# Designing a minibinder against a DUF3368 domain-containing protein

The surface covered by this binder was a mostly helical patch on a DUF3368 domain-containing protein from Phaeodactylibacter sp. Isoleucine, leucine and methionine side chains made much of it greasy, with serines and lysines around them. The binder was a 69-residue, three-helix miniprotein.

Target sequence: MSEIIIADTSCLILLEKINFLNILEILFSKVAVTPEVSEEFGYTLPDYIEVSPAKNSISYMIIDAKLGKGESSAIQLAIENPGCLLIIDELKGRKLAESLDIRITGALGRFIEAKLRGHIKSIKPILLKVKETDFRISEELELKALKLAKEKK

Starting binder sequence: DAAYLFRSFKEVDANPELKARAAAALQKVIDEFDAQDIDEDDEEEVMRAKDAKMEAMLEAFEQFLEENQ

The two are predicted to dock like this:
Amino acid sequence: MSEIIIADTSCLILLEKINFLNILEILFSKVAVTPEVSEEFGYTLPDYIEVSPAKNSISYMIIDAKLGKGESSAIQLAIENPGCLLIIDELKGRKLAESLDIRITGALGRFIEAKLRGHIKSIKPILLKVKETDFRISEELELKALKLAKEKK
Amino acid sequence: DAAYLFRSFKEVDANPELKARAAAALQKVIDEFDAQDIDEDDEEEVMRAKDAKMEAMLEAFEQFLEENQ
């Protein structure tokens, strides 16, 4: 199992806006979100995304003090599923997840992985679509992504 | 130590009476922070308040553990 992937709201919204939500199905055998993330997302979830609630817990109460409900619930669900991969792009959420020894990734890393596995021919068209959203990619990060995807020197 | 805190969370969560008391202690911290007069338009002030709230909740939980050992 290249694992259970847990996605936060911002990742789902980005993928929906660029019409590439199915990348999750292509890359992962099991995709989960929390009810809080599903509600924040606001669109119909495809059948391959499971809605799985995080349990009420003391750790969840503490995490919720700092982060939004979607992010807090996603991190708590990841705590409950050791060995999972959490897709999270917001800096504060990423730092907290890392301090809890949760394996994390970002949306950009998923585009690179899809290219390297041969599921897509290039990340360039996807990056162009991302630039049309409010998701921010620096020129430096874009160049790094192209190099990692083997699409630049 | 994240491993120690993680084990402590699980132990407290497994005992309903202990969990309820820990939750009450944390709720007092939440109520104190939520009563603060924060400028919601000042993003830096909001961020500092959330960080302080989480730190205070972690301290209250550690204090709770010491009192219940």

All structures and effects on binding described here came from computer prediction, not from laboratory measurement.

At the start, binder helices 1 and 2 lay against the target's N56 to I62 stretch, with helix 1 also reaching target I79. Helix 3 extended across target I62, A65, K66, K92 and L96. Each trial applied one or two swaps to the working design, the best so far, and was compared with it.

## Trial 1: A22M

Binder A22, in helix 2, rested against target I58. With methionine there, predicted affinity was essentially unchanged, and the swap was dropped. The longer side chain still met only I58, so its extra length apparently bought little.

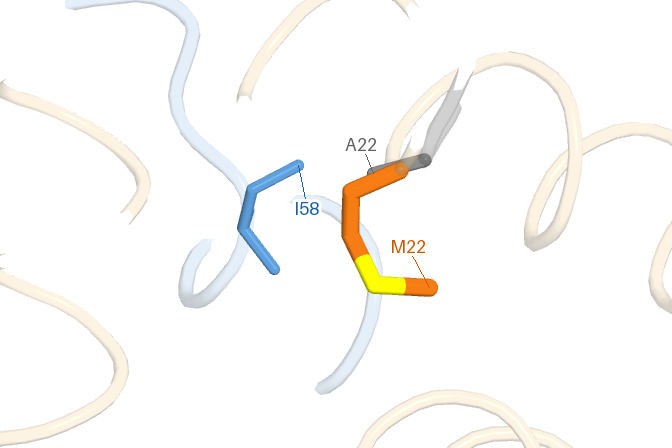
A22M beside target I58, with the old side chain gray, the new one orange and target residues blue. Throughout, dashed lines are the polar contacts of just the one model drawn; the text counts only contacts that most of the models share.

## Trial 2: A2L/M47D

Binder A2, near the start of helix 1, grazed target S99, while M47 in helix 3 lay against target K92. Predicted binding was stronger, and this pair entered the working design. Leucine reached target L96 and L100, and aspartate formed a salt bridge with K92. Covering greasy side chains and pairing opposite charges were both plausible gains, but their shares could not be separated.

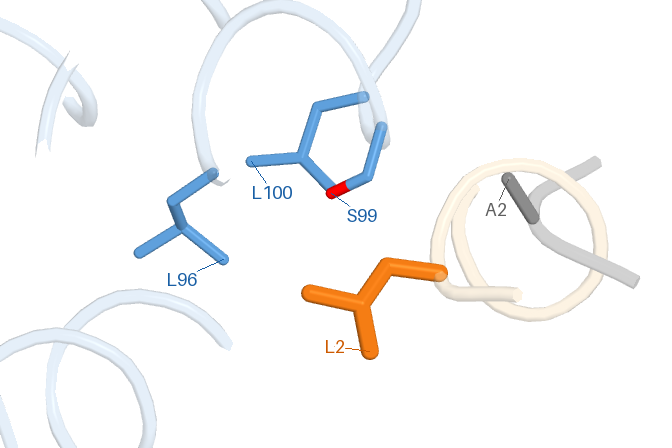
A2L with target L96, S99 and L100.

## Trial 3: F6W/D13F

In helix 1, binder F6 contacted target I79, and D13 sat against target S57 while hydrogen-bonding to the I58 backbone. Predicted affinity fell sharply, so neither swap was kept. Tryptophan found no lasting contact, and phenylalanine, which cannot make that hydrogen bond, only brushed target K55 and S57. Binder K19 also lost its bond to the target N56 backbone, suggesting that this whole edge had loosened.

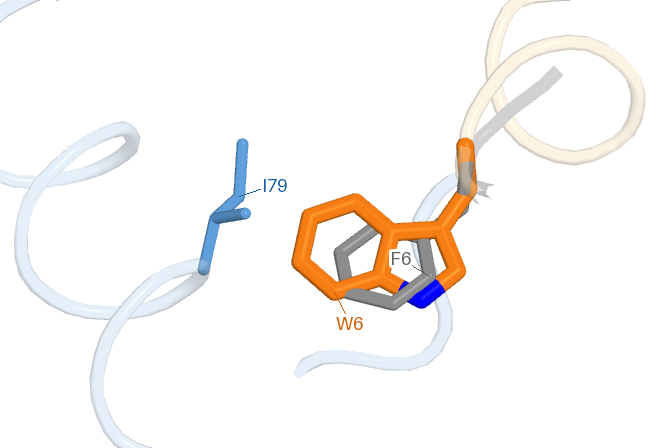
F6W with target I79.

## Trial 4: D51W

Binder D51, in helix 3, formed a salt bridge with target K66. The tryptophan variant ranked worse and was discarded. Its ring lay against K66 without pairing with the charge. The lost bridge, the added bulk or both could have been responsible.

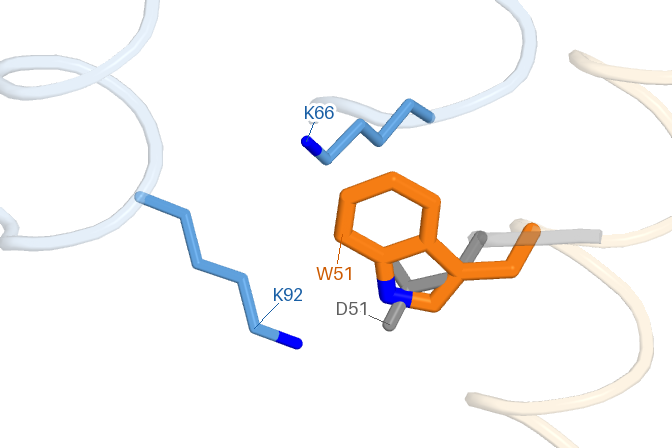
D51W with target K66 and K92.

## Trial 5: V12G/D51K

Binder V12, in helix 1, had marginal contact with target I58, and D51 still paired with target K66. Predicted binding stayed about level, and the working design stood. Neither new residue held a target contact, although binder A3 gained target L100, and F6 took over target S59 and I62 from F9. Either this repacking compensated, or the bridge was dispensable and tryptophan's bulk had been the problem in trial 4.

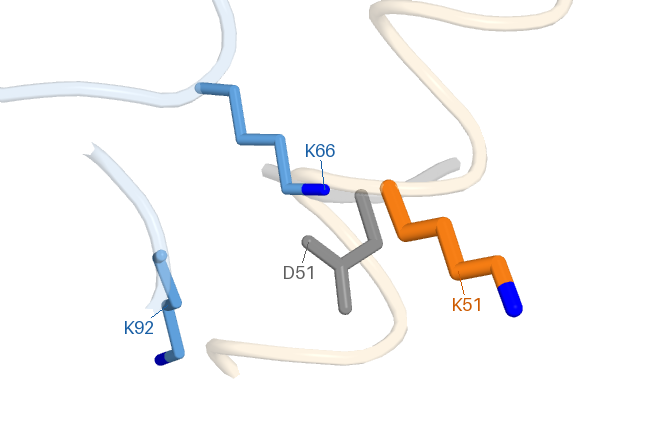
D51K with target K66 and K92.

## Trial 6: F9Y

Binder F9, in helix 1, nestled against target I58, S59 and I62. Adding a hydroxyl made no appreciable difference to predicted affinity, and phenylalanine stayed. Tyrosine kept I58 and S59 but traded I62 for target S57, apparently an even exchange.

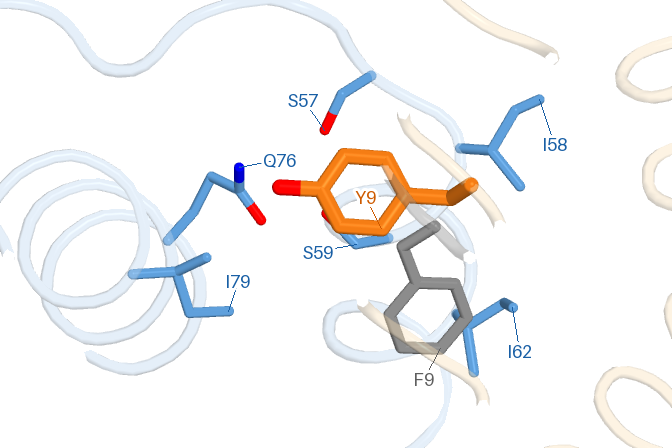
F9Y with target residues including S57, I58, S59 and I62.

## Trial 7: F6W/K53W

Binder F6 touched target I79, and K53 in helix 3 leaned on target A65. With both turned to tryptophan, predicted binding was weaker, and the pair was rejected. W6 reached I79 and target L100, while W53 retained A65. These contacts did not explain the decline, but showed that touching more residues need not help.

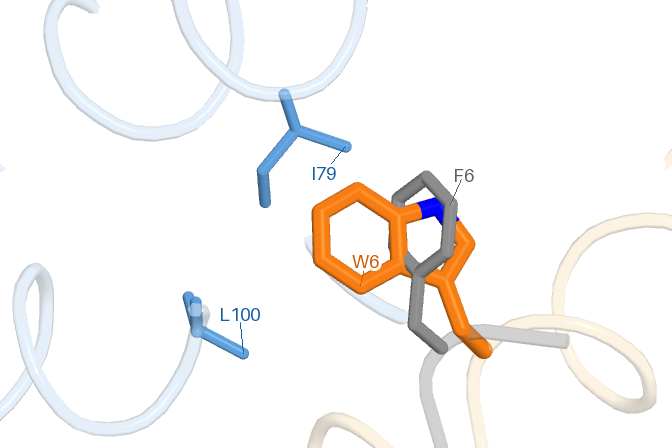
F6W with target I79 and L100.

## Trial 8: K19L/K53P

Binder K19, in helix 2, hydrogen-bonded to the target N56 backbone and lay along I58; K53 contacted target A65. This design ranked far worse and was set aside. Leucine met target S57 and I58 without the hydrogen bond, and proline scarcely reached A65. Proline lacks the backbone NH that a helix needs, so distortion of helix 3 was a likely contributor, though it was not tested alone.

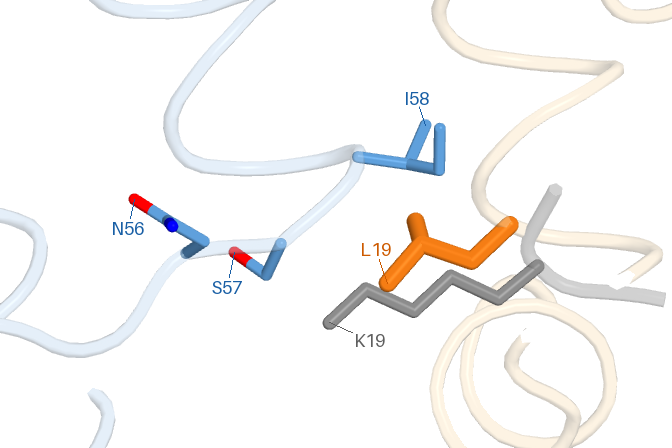
K19L with target N56, S57 and I58.

## Trial 9: L58R

Binder L58, in helix 3, touched target I62. Arginine left predicted affinity much as it was and was not adopted. It made no stable target contact, while binder L2 picked up I62. Leucine's contact therefore seemed minor or replaceable.

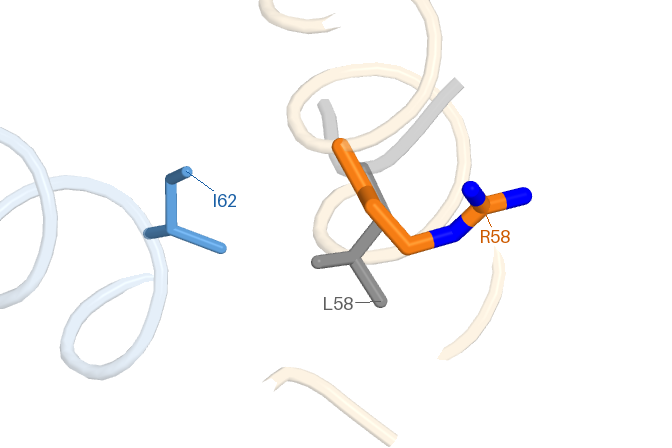
L58R with target I62.

## Trial 10: A3L/M54F

Binder A3, in helix 1, shared a backbone-to-backbone hydrogen bond with target S99, and M54 in helix 3 sat among target I62, K66 and L96. Predicted affinity rose, and both swaps were carried forward. Leucine preserved the backbone bond and added contact with target D101. Phenylalanine kept methionine's partners, perhaps filling the space more snugly with its rigid ring. Neither swap could be credited individually.

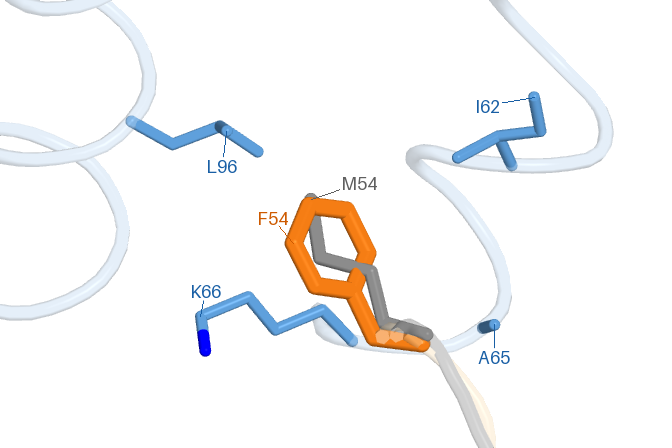
M54F with target I62, A65, K66 and L96.

## Trial 11: F9L

Binder F9 still lay against target I58, S59 and I62. The leucine version ranked about the same, leaving the working design unaltered. Leucine reached the same partners, suggesting that a ring was unnecessary. Binder F6 gained target S59, I62 and I63, possibly offsetting contacts lost by binder L2 and L26.

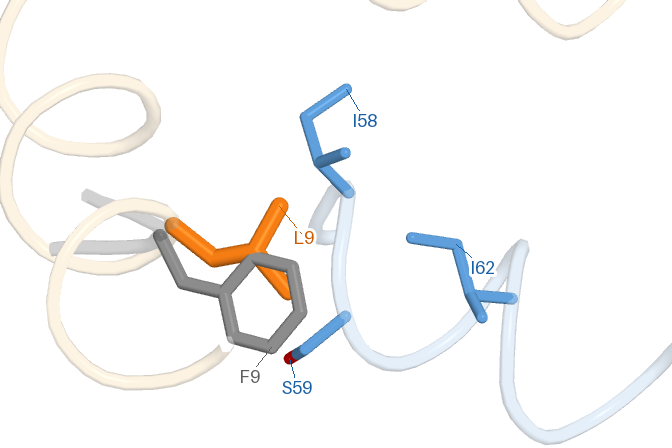
F9L with target I58, S59 and I62.

## Trial 12: D13W/L58K

Binder D13 touched target S57 and bonded to the I58 backbone, while binder L58 met target I62. Predicted binding was much weaker, and both swaps were abandoned. Tryptophan spread over target K55, N56 and S57 without the hydrogen bond, and lysine only skimmed I62. As in trial 3, binder K19 lost its bond to target N56. Since position 58 had tolerated arginine, D13W was the likelier cause.

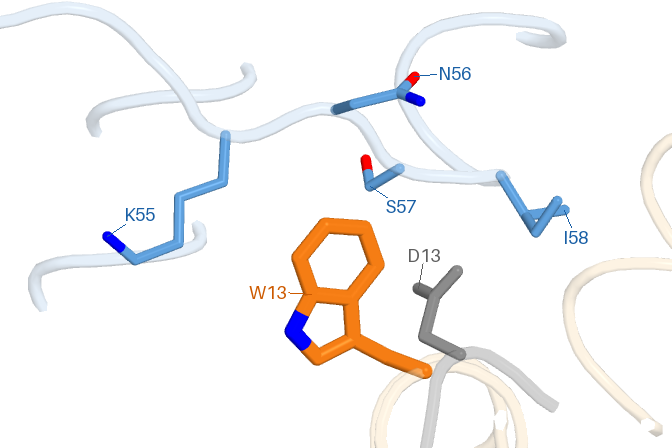
D13W with target K55, N56, S57 and I58.

## Trial 13: K19F/M57L

Binder K19 bonded to target N56 and touched I58; binder M57, in helix 3, covered target M61 and I62. There was no clear shift in predicted affinity, so the pair was not retained. Phenylalanine lay on target S57 and I58, leucine kept only I62, and binder V12 settled onto target I58. The N56 bond thus looked replaceable, which pointed further toward proline as the trouble in trial 8.

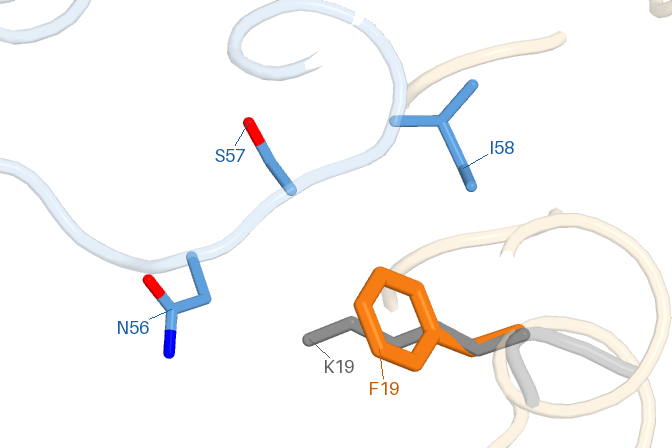
K19F with target N56, S57 and I58.

## Trial 14: L26T/I30L

In helix 2, binder L26 spanned target I58, M61 and I62, while I30 just reached M61. Predicted affinity fell, and the earlier residues stayed. Threonine held only M61, and L30 had no persistent target contact. A shorter, more polar residue at 26 probably covered this greasy patch poorly, though I30L may have contributed.

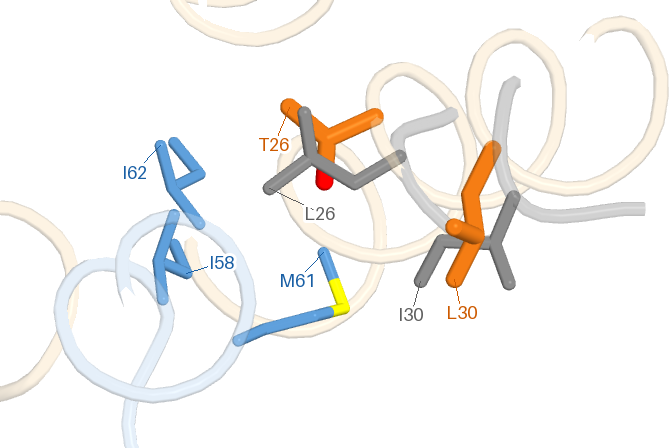
L26T and I30L with target I58, M61 and I62.

## Trial 15: F9Y/M57K

Binder F9 contacted target I58, S59 and I62, and binder M57 lay on target M61 and I62. The combination ranked worse and went no further. Tyrosine shifted to target S59 and I79. Lysine kept methionine's partners and added hydrogen bonds to their backbone. F9Y alone had been neutral in an earlier design, so the cost of burying lysine's charge was a plausible explanation, although tyrosine also sat differently this time.

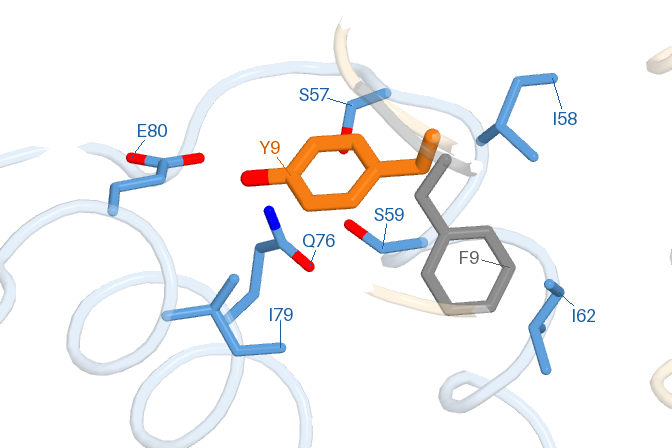
F9Y with target residues including I58, S59, I62 and I79.

## Trial 16: F9M

Binder F9, against target I58, S59 and I62, was changed to methionine. Predicted binding was stronger, and M9 joined the working design. Methionine kept those partners, while binder F6 gained target S59 and I63, and D13 added packing against target I58. Its flexible chain may have let helix 1 settle more closely. Leucine had allowed similar F6 contacts without benefit, so those alone did not explain the gain.

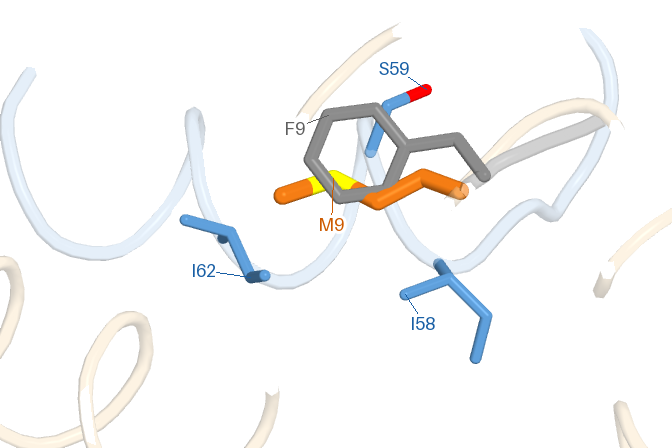
F9M with target I58, S59 and I62.

## Trial 17: R21E/E44D

Neither binder R21 in helix 2 nor E44 in helix 3 had a regular target contact. Predicted affinity held steady, and the swaps were left out. The new residues also stayed clear of the target, which probably explained why even a charge reversal mattered little.

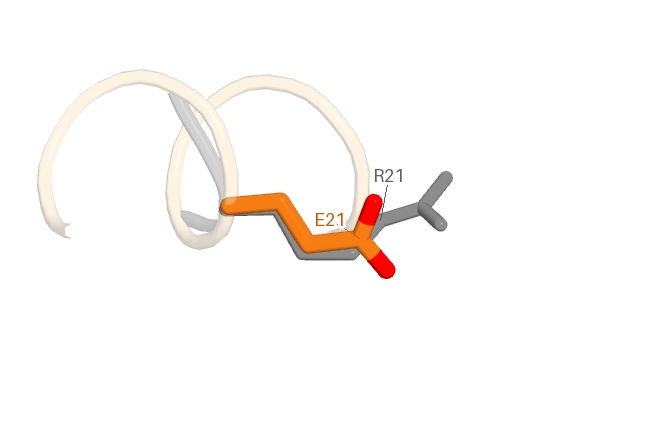
R21E, with no target residue close enough to be drawn.

## Trial 18: A23M/L58Y

Binder A23, in helix 2, sat against target M61, and binder L58 touched target I62. Weaker predicted binding ruled this pair out. Methionine reached both M61 and target I58, but binder K19 lost its I58 contact, and tyrosine made no lasting contact. Losing the position 58 contact had been tolerated before, so crowding by either larger residue seemed more likely.

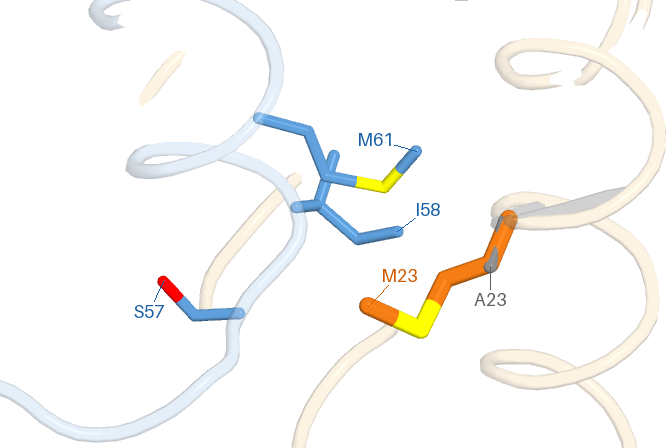
A23M with target S57, I58 and M61.

## Trial 19: F6Y/K53Q

Binder F6 now contacted target S59, I63, I79 and L100, while K53 rested on target A65. Predicted affinity fell, and the working design was retained. Glutamine kept A65, but tyrosine lost I63 and L100. Its hydroxyl may have suited those greasy neighbors poorly, although K53Q could not be excluded as a cause.

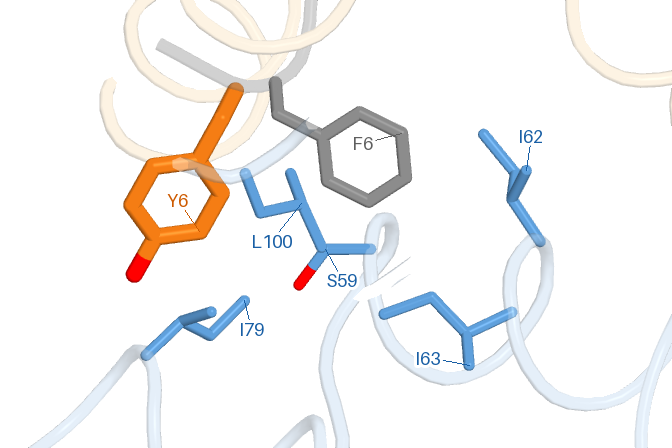
F6Y with target S59, I62, I63, I79 and L100.

## What this target wants from a binder

The best design came from trial 16 and carried A2L/A3L/F9M/M47D/M54F. It ranked far better than the start, with a confidently predicted interface.

Final binder sequence: DLLYLFRSMKEVDANPELKARAAAALQKVIDEFDAQDIDEDDEEEVDRAKDAKFEAMLEAFEQFLEENQ

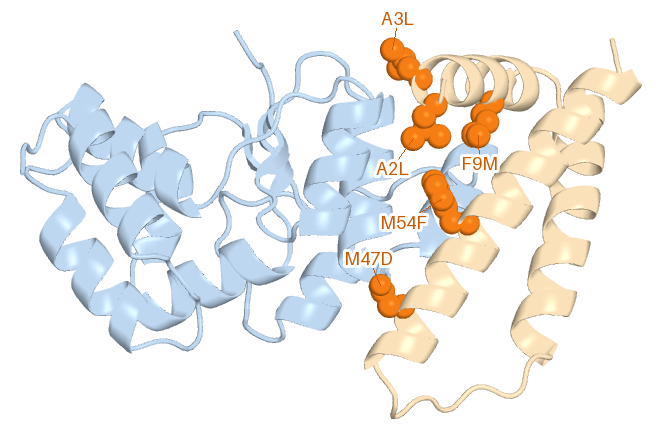
The final complex, with the target pale blue, the binder pale orange and side chains that differ from the start as orange spheres.

The predictions favored hydrophobic coverage of target I58, M61 and I62 by binder M9, L26, F54 and M57. Methionine at position 9 was the only improvement isolated by a single swap. Binder F6 covered target I63 and I79 and joined L2 and L3 on target L100.

At the edges, the predictions favored matched polar groups: binder D13 at the target I58 backbone, and aspartates at binder 47 and 51 facing target K92 and K66, although the D51 bridge appeared replaceable. Binder positions 19, 22 and 58 tolerated some substitutions.

The predictions argued against tryptophan at binder 51 and, from paired swaps, against aromatics at 13, larger rings at 6, threonine at 26, lysine at 57 and proline within helix 3. Overall, they favored side chains that fitted the greasy surface closely over those that merely added bulk.